Side-chain edits in a minibinder against a DUF1987 domain-containing protein

Target, from a Flavobacteriales bacterium: MEAINIKATRNTPAIRFDPVAHTFLLVGNSIPENAGEFYGPVISMIKDNMPALPDGTSFIFCLPYFNSSSLKAVYLLLTEIKSGMERGKKFDLVWHVEEEDDFMTEAAETFTEMTDLEFIFKTGLIEA

Starting binder, 64 residues: MLTMREKRRELMKYFMKMWQEAYEEIGGDIGKIFELDVFNFDKDSIEFTDEEVEEVLYKISLKQ

Here is the predicted structure of the unmutated complex.
Amino acid sequence: MEAINIKATRNTPAIRFDPVAHTFLLVGNSIPENAGEFYGPVISMIKDNMPALPDGTSFIFCLPYFNSSSLKAVYLLLTEIKSGMERGKKFDLVWHVEEEDDFMTEAAETFTEMTDLEFIFKTGLIEA
Amino acid sequence: MLTMREKRRELMKYFMKMWQEAYEEIGGDIGKIFELDVFNFDKDSIEFTDEEVEEVLYKISLKQ
Repeated sequence: MEAINIKATRNTPAIRFDPVAHTFLLVGNSIPENAGEFYGPVISMIKDNMPALPDGTSFIFCLPYFNSSSLKAVYLLLTEIKSGMERGKKFDLVWHVEEEDDFMTEAAETFTEMTDLEFIFKTGLIEA
Repeated sequence: MLTMREKRRELMKYFMKMWQEAYEEIGGDIGKIFELDVFNFDKDSIEFTDEEVEEVLYKISLKQ
């Protein structure tokens, strides 16, 4: 899959795919005016290039703050990741949460319950 | 009696289920799923207020 390098703004996260390290990063606050316009191309790229993603690809999430349309976009991305794993892909899934962030923690736990994906939870925010 | 944390989790589960069912029904069409705005919240809404959570959960309990 080709590299992705979307820089964070005040209202949108950084999105990066490193084809050498095989890492996908989604990091930052997410309150886009149009989540479909922001996330749609990225979700499509993951879905369409799923066969090309190597086993051991890491998906790393750190979303300290996000709105409901971003919740929708991230969940749909996770359903595409789950679909790839159901077809035999082996990915590492990491969720960075801040201690005492009830909203972020609750959303991440809900994603886990709804997808049955095994997330590794790490304490502490990261930068892209 | 659910805490507000538990109520927010139930609400998120409900939304995710509705989004997933709609997405599957349309064949996984990324562009179309964002046009089907079942639960579109204001762009300035960063999280649901306690009042919004209570109202939506109440409406869900009635429409079955």

The site combined an acidic stretch of target helix (E106, E109, E113), a largely hydrophobic surface (L71, Y75, L76, F111, M114) and a loop around Y65. The binder's first helix lay across the first two, its second helix sat near target A35 to S44, and the following loop reached Y65 and S68. All structures and binding effects were computed, not measured, and may be mistaken. Each round edited the best binder so far, called the parent.

Round 1 made I33->M + F39->Y. I33, in the second helix, touched target L76 and hydrogen-bonded to K72 through its backbone; loop residue F39 had no consistent partner. The pair was predicted to improve binding and became the parent. M33 kept both interactions and also lay against K72, perhaps through its longer reach. Y39 made no lasting contact, and neither edit could be credited alone.

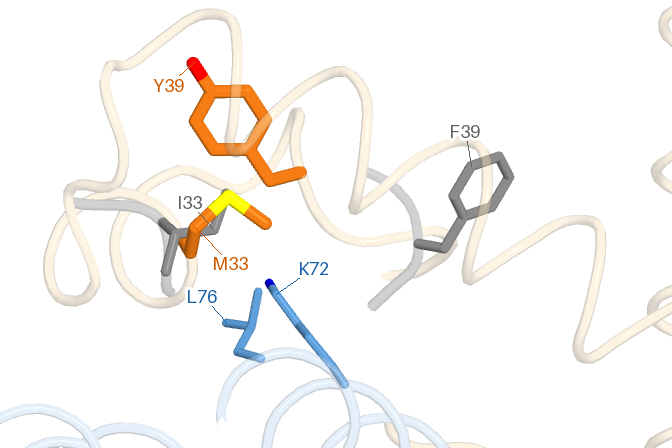
I33->M + F39->Y beside target K72 and L76, with old side chains gray, new ones orange and target residues blue. Each close-up shows one of several predicted models, with close polar atoms joined by dashes; the discussion ignores those that don't recur across predictions.

Round 2 made W19->Y + K59->L. W19, in the first helix, rested on target L71, K72 and Y75, while K59, in the third, was not engaged. The variant scored below the parent. Y19 kept the same partners and L59 grazed Y65, but the binder shifted. A hydroxyl may have suited this largely nonpolar patch poorly.

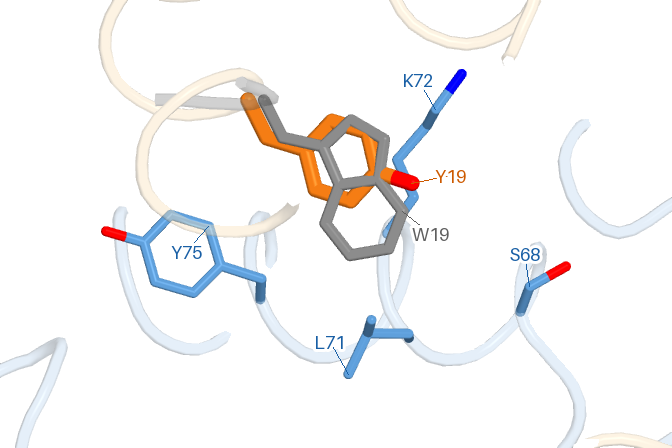
W19->Y with target S68, L71, K72 and Y75.

Round 3 made F34->Y + E47->G. F34, in the second helix, sat among target A35, G36, K72, A73 and L76; loop residue E47 touched I31 and Y65, with a backbone hydrogen bond to the latter. The edits were predicted to impair binding. Y34 bonded to the backbone of S69 and A73 but left L76, and G47 lost its contacts. The new bonds apparently did not repay those losses.

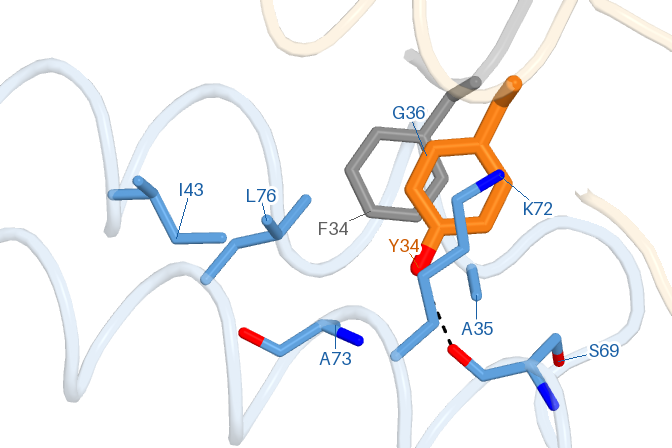
F34->Y among target A35, G36, S69, K72, A73 and L76.

Round 4 made G28->A + I30->M. The backbone of loop residue G28 bonded to target K47, and I30, in the second helix, touched I43 and S44. This variant scored far below the parent. A28 touched K47 without the bond, and M30 traded S44 for G40 and L76. The turn may need a backbone shape that glycine adopts most easily.

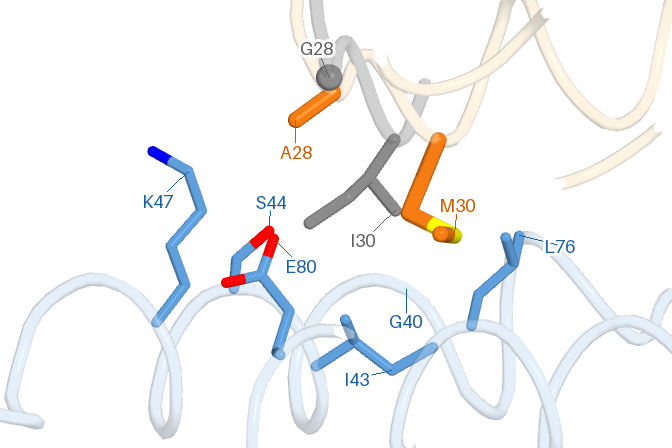
G28->A + I30->M near target G40, I43, S44, K47 and L76.

Round 5 made R5->L + F34->E. R5, in the first helix, formed salt bridges with target E106 and E109, and F34 occupied its pocket beside A73 and L76. The combination was predicted to be strongly deleterious. The complex could not be modelled reliably, so any explanation was tentative: one edit removed a complementary charge, and the other put a charge at a nonpolar position.

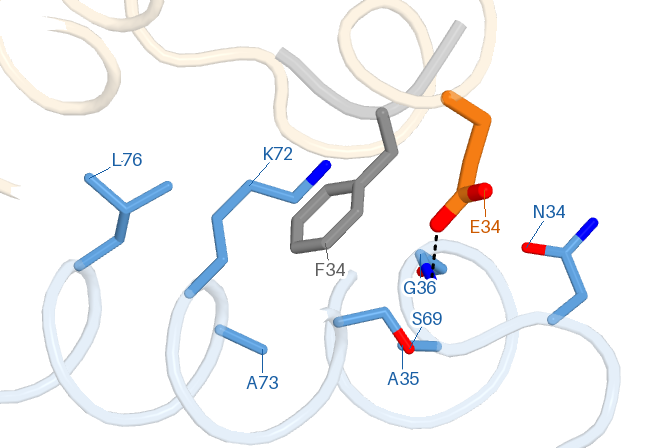
F34->E with target A35, G36, K72, A73 and L76.

Round 6 made K32->A + Y39->D, in the second helix and following loop. Neither old residue contacted the target consistently. The result scored below the parent. The new residues were equally unengaged, and although binder E47 stopped resting against target Y65, the contacts offered no clear explanation.

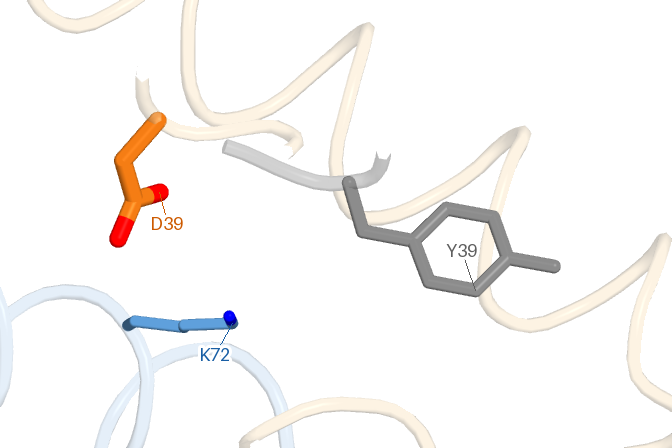
Y39->D near target K72, with the old binder laid onto the new pose.

Round 7 made M16->I + W19->Y. M16, in the first helix, reached target L71, Y75, T110, F111 and M114, and W19 covered L71, K72 and Y75. Binding was predicted to suffer. Y19 retained its partners, but I16 lost L71 and T110, the binder moved, and its Q20 no longer bonded to Y75. Branched isoleucine may have fitted less well than flexible methionine, though Y19 could also have contributed.

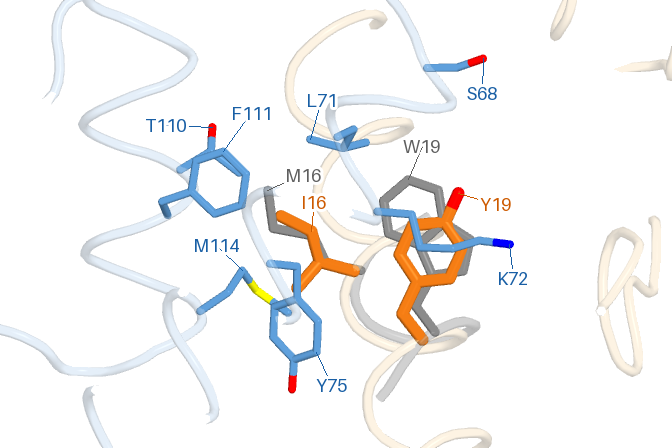
M16->I + W19->Y against target L71, K72, Y75, T110, F111 and M114.

Round 8 made F48->S + T49->L in the loop. F48 lay against target N67, S68 and F103, while T49 only brushed Y65. The pair was predicted to be deleterious. Neither replacement held a contact, and serine was probably too small to cover the surface that the ring had occupied.

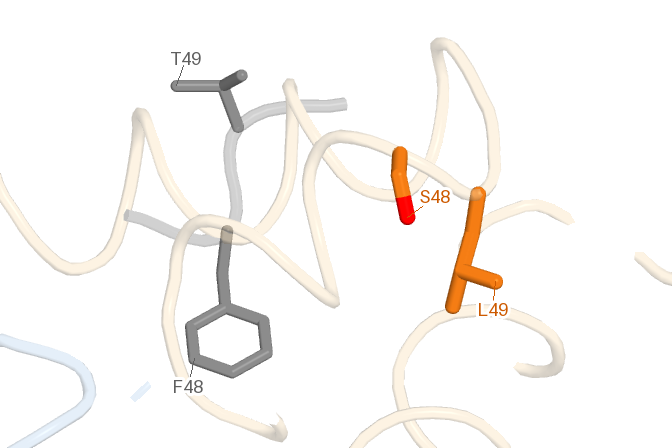
F48->S + T49->L, with the old binder laid onto the new pose and no target residue near enough to draw.

Round 9 made R5->K + M12->Y in the first helix. R5 paired with target E106 and E109, and M12 touched L71, E106, A107 and T110. The variant fell below the parent in score. K5 lost both salt bridges despite keeping the charge, while Y12 kept the same neighbors in a shifted complex. Lysine's shorter reach or tyrosine's bulk could have been responsible.

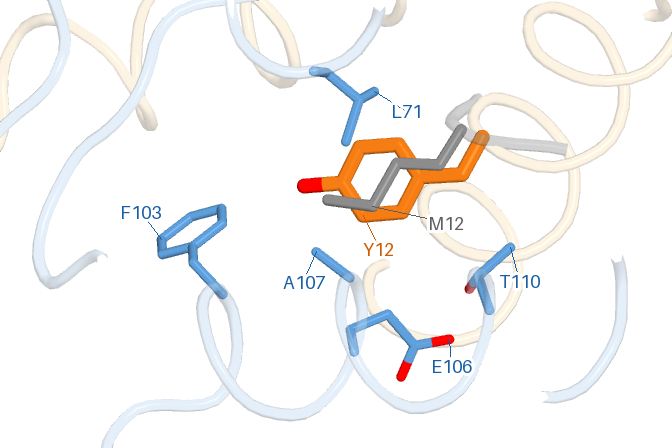
M12->Y with target L71, F103, E106, A107 and T110.

Round 10 made W19->F + N40->P. W19 rested on target L71, K72 and Y75, and loop residue N40 hydrogen-bonded to K72. The edits were predicted to be beneficial and were carried forward as the new parent. F19 kept all three partners, while P40 had none. Binder R5 gained a salt bridge to target D102, M12 reached F103, and F15 reached S68. A compact ring without tyrosine's hydroxyl may have seated the helix better, or proline may have steadied the loop.

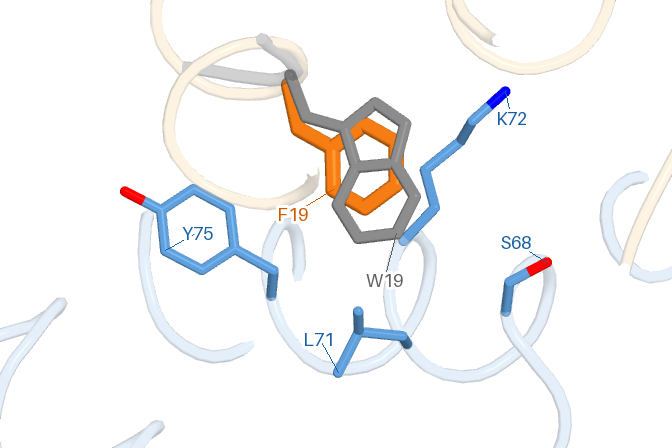
W19->F with target S68, L71, K72 and Y75.

Round 11 made V38->P + E47->D in the loop. V38 grazed target K72, and E47 touched I31 and Y65 and bonded to Y65 through its backbone. The pair was predicted to impair binding severely. P38 still grazed K72, but D47 lost I31 and the bond, and binder R8 and M12 left F103. Aspartate may have been too short, or proline may have distorted the loop.

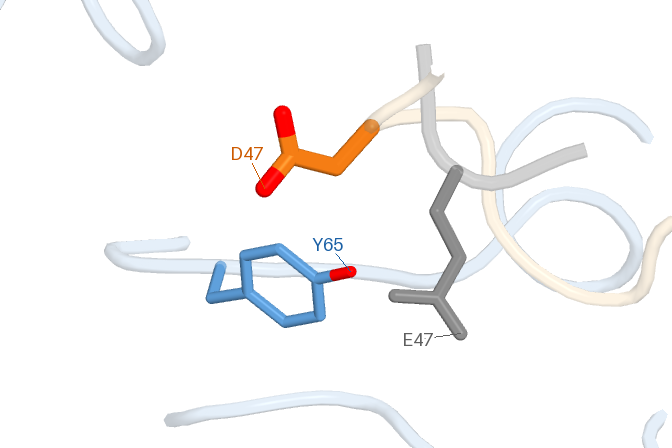
E47->D beside target Y65, with the old binder laid onto the new pose.

Round 12 made K32->A + I46->P. K32 had no regular partner, whereas the backbone of loop residue I46 hydrogen-bonded to target S68. The variant scored below the parent. A32 stayed unengaged, and P46 touched Y65 and F66 but lost the S68 bonds, plausibly because proline has no backbone NH to donate.

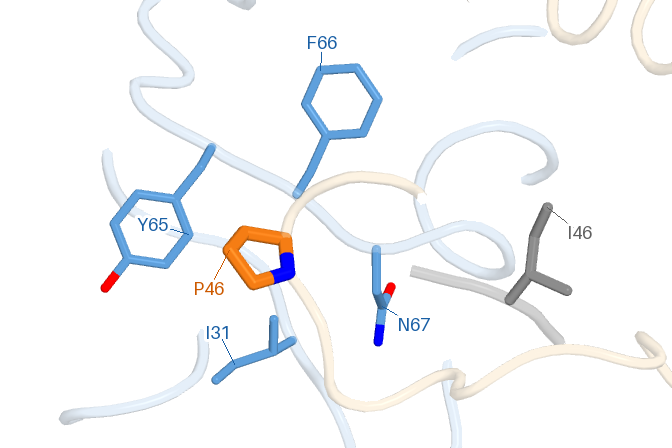
I46->P near target I31, Y65, F66 and N67, with the old binder laid onto the new pose.

Round 13 made F15->E + F48->M. F15, in the first helix, touched target S68 and L71, and F48 touched N67, S68 and F103. The change was predicted to be deleterious. E15 remained against L71 and bonded to S68, but M48 found no stable partner. One new polar interaction probably could not replace two aromatic surfaces.

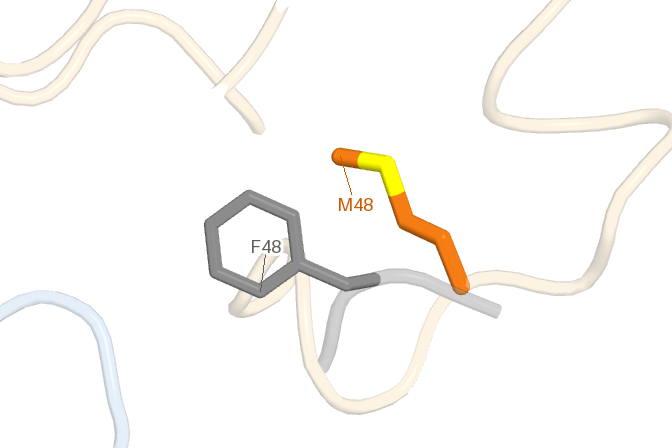
F48->M, with the old binder laid onto the new pose and no target residue near enough to draw.

Round 14 made M16->I + S45->A. M16 spanned its hydrophobic site from target L71 to M114, and loop residue S45 lightly touched N67, S68 and S69. The edits were predicted to impair binding. A45 only brushed S68, and I16 lost T110, as in round 7. That repetition suggested a preference for methionine, although the edit was never tested alone.

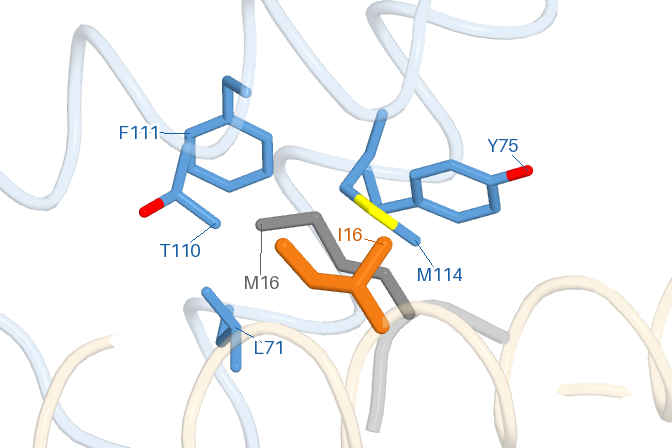
M16->I among target L71, Y75, T110, F111 and M114.

Round 15 made F34->H + I46->L. F34 contacted target A35, G36, I43, K72, A73 and L76, and I46 bonded to S68. The score dropped far below the parent's. In a shifted complex, H34 touched only target N34, and L46 touched F103 without the S68 bonds. Histidine was probably too polar for the pocket, in line with the tyrosine and glutamate variants.

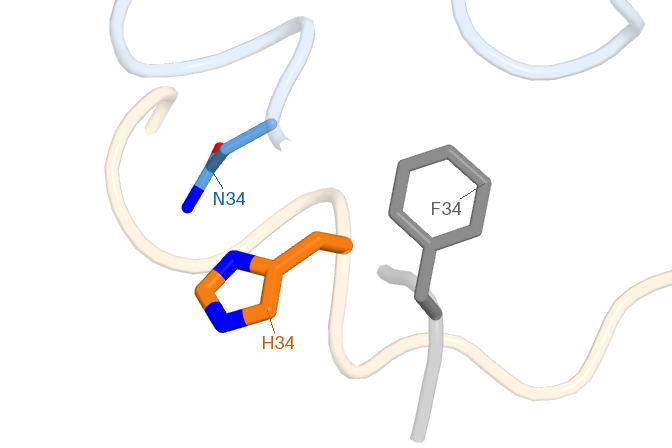
F34->H beside target N34, with the old binder laid onto the new pose.

Round 16 made M12->L + E47->D. M12 now nestled among target F66, L71, F103 and A107, and E47 held I31 and Y65. A large loss of binding was predicted. L12 touched only T110, while D47 merely skimmed Y65 and F103. Both shorter side chains may have lacked the necessary reach.

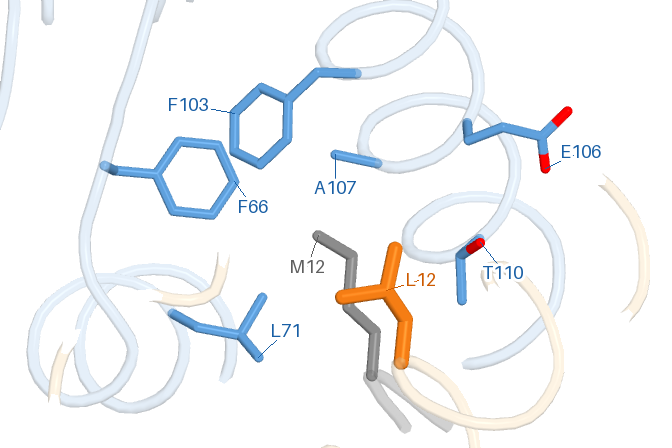
M12->L with target F66, L71, F103, A107 and T110.

Round 17 made Y39->F + F48->M. In this parent Y39 touched and hydrogen-bonded to target S68, and F48 lay against N67, S68 and F103. The variant scored well below the parent, by a large margin. F39 still touched S68 but had no hydroxyl for bonding, and M48 again disengaged. The loop had likely lost two anchors at once.

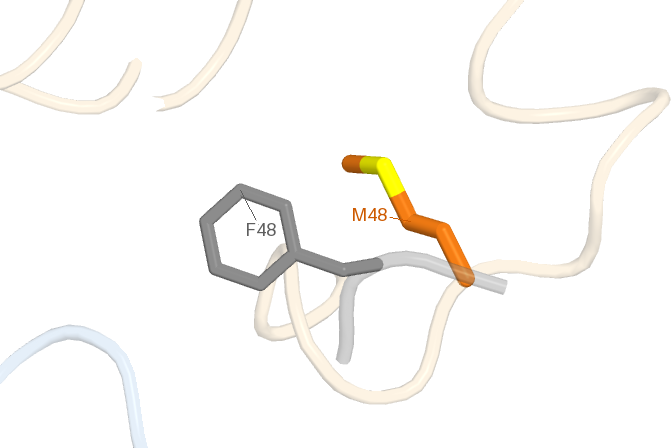
F48->M, with the old binder laid onto the new pose and no target residue within drawing range.

Round 18 made R5->K + R9->K in the first helix. R5 formed a salt bridge with target D102, and R9 with E106, E109 and E113. The pair was predicted to be strongly deleterious. K5 lost its bridge, and K9 kept only those to E109 and E113. Arginine's longer reach and broad guanidinium group probably served the spread of carboxylates better.

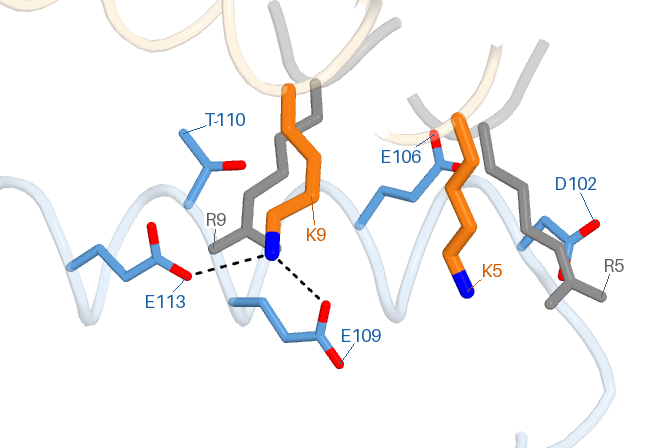
R5->K + R9->K facing target D102, E106, E109, T110 and E113.

The best design came from round 10, carried W19->F + I33->M + F39->Y + N40->P, and scored far above the start in predicted binding.

Final binder: MLTMREKRRELMKYFMKMFQEAYEEIGGDIGKMFELDVYPFDKDSIEFTDEEVEEVLYKISLKQ

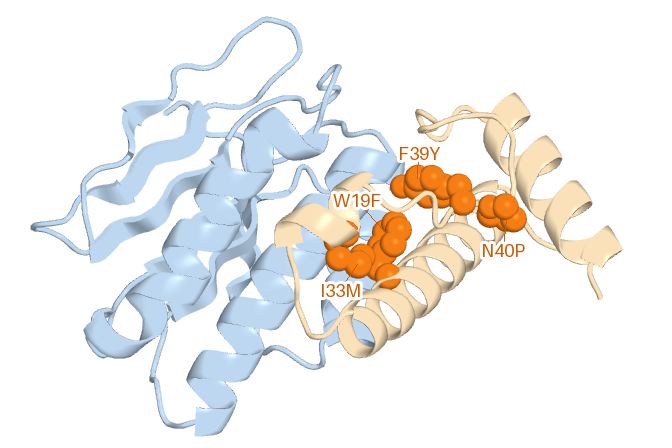
The final complex, with the target pale blue, the binder pale orange and side chains that differ from the start as orange spheres.

Because edits came in pairs, preferences at single positions remained inferences. The predictions favored arginines at binder positions 5 and 9 against the target's acidic helix, flexible methionines at 12 and 16 in the hydrophobic surface around L71, and phenylalanines at 15, 19, 34 and 48. They also favored G28 beside target K47, M33 over K72 and L76, and a loop with Y39, P40, I46 and E47 running past S68 and Y65. Binder K13, Q20 and Y23 supplied polar contacts to target E113, Y75 and E80 but were never varied. The modelled results argued against lysine in place of the arginines, polar groups at 19 or 34, branched or bulky replacements at 12 and 16, shorter side chains at 47, nonaromatic ones at 48, and loop edits that broke hydrogen bonds to the target.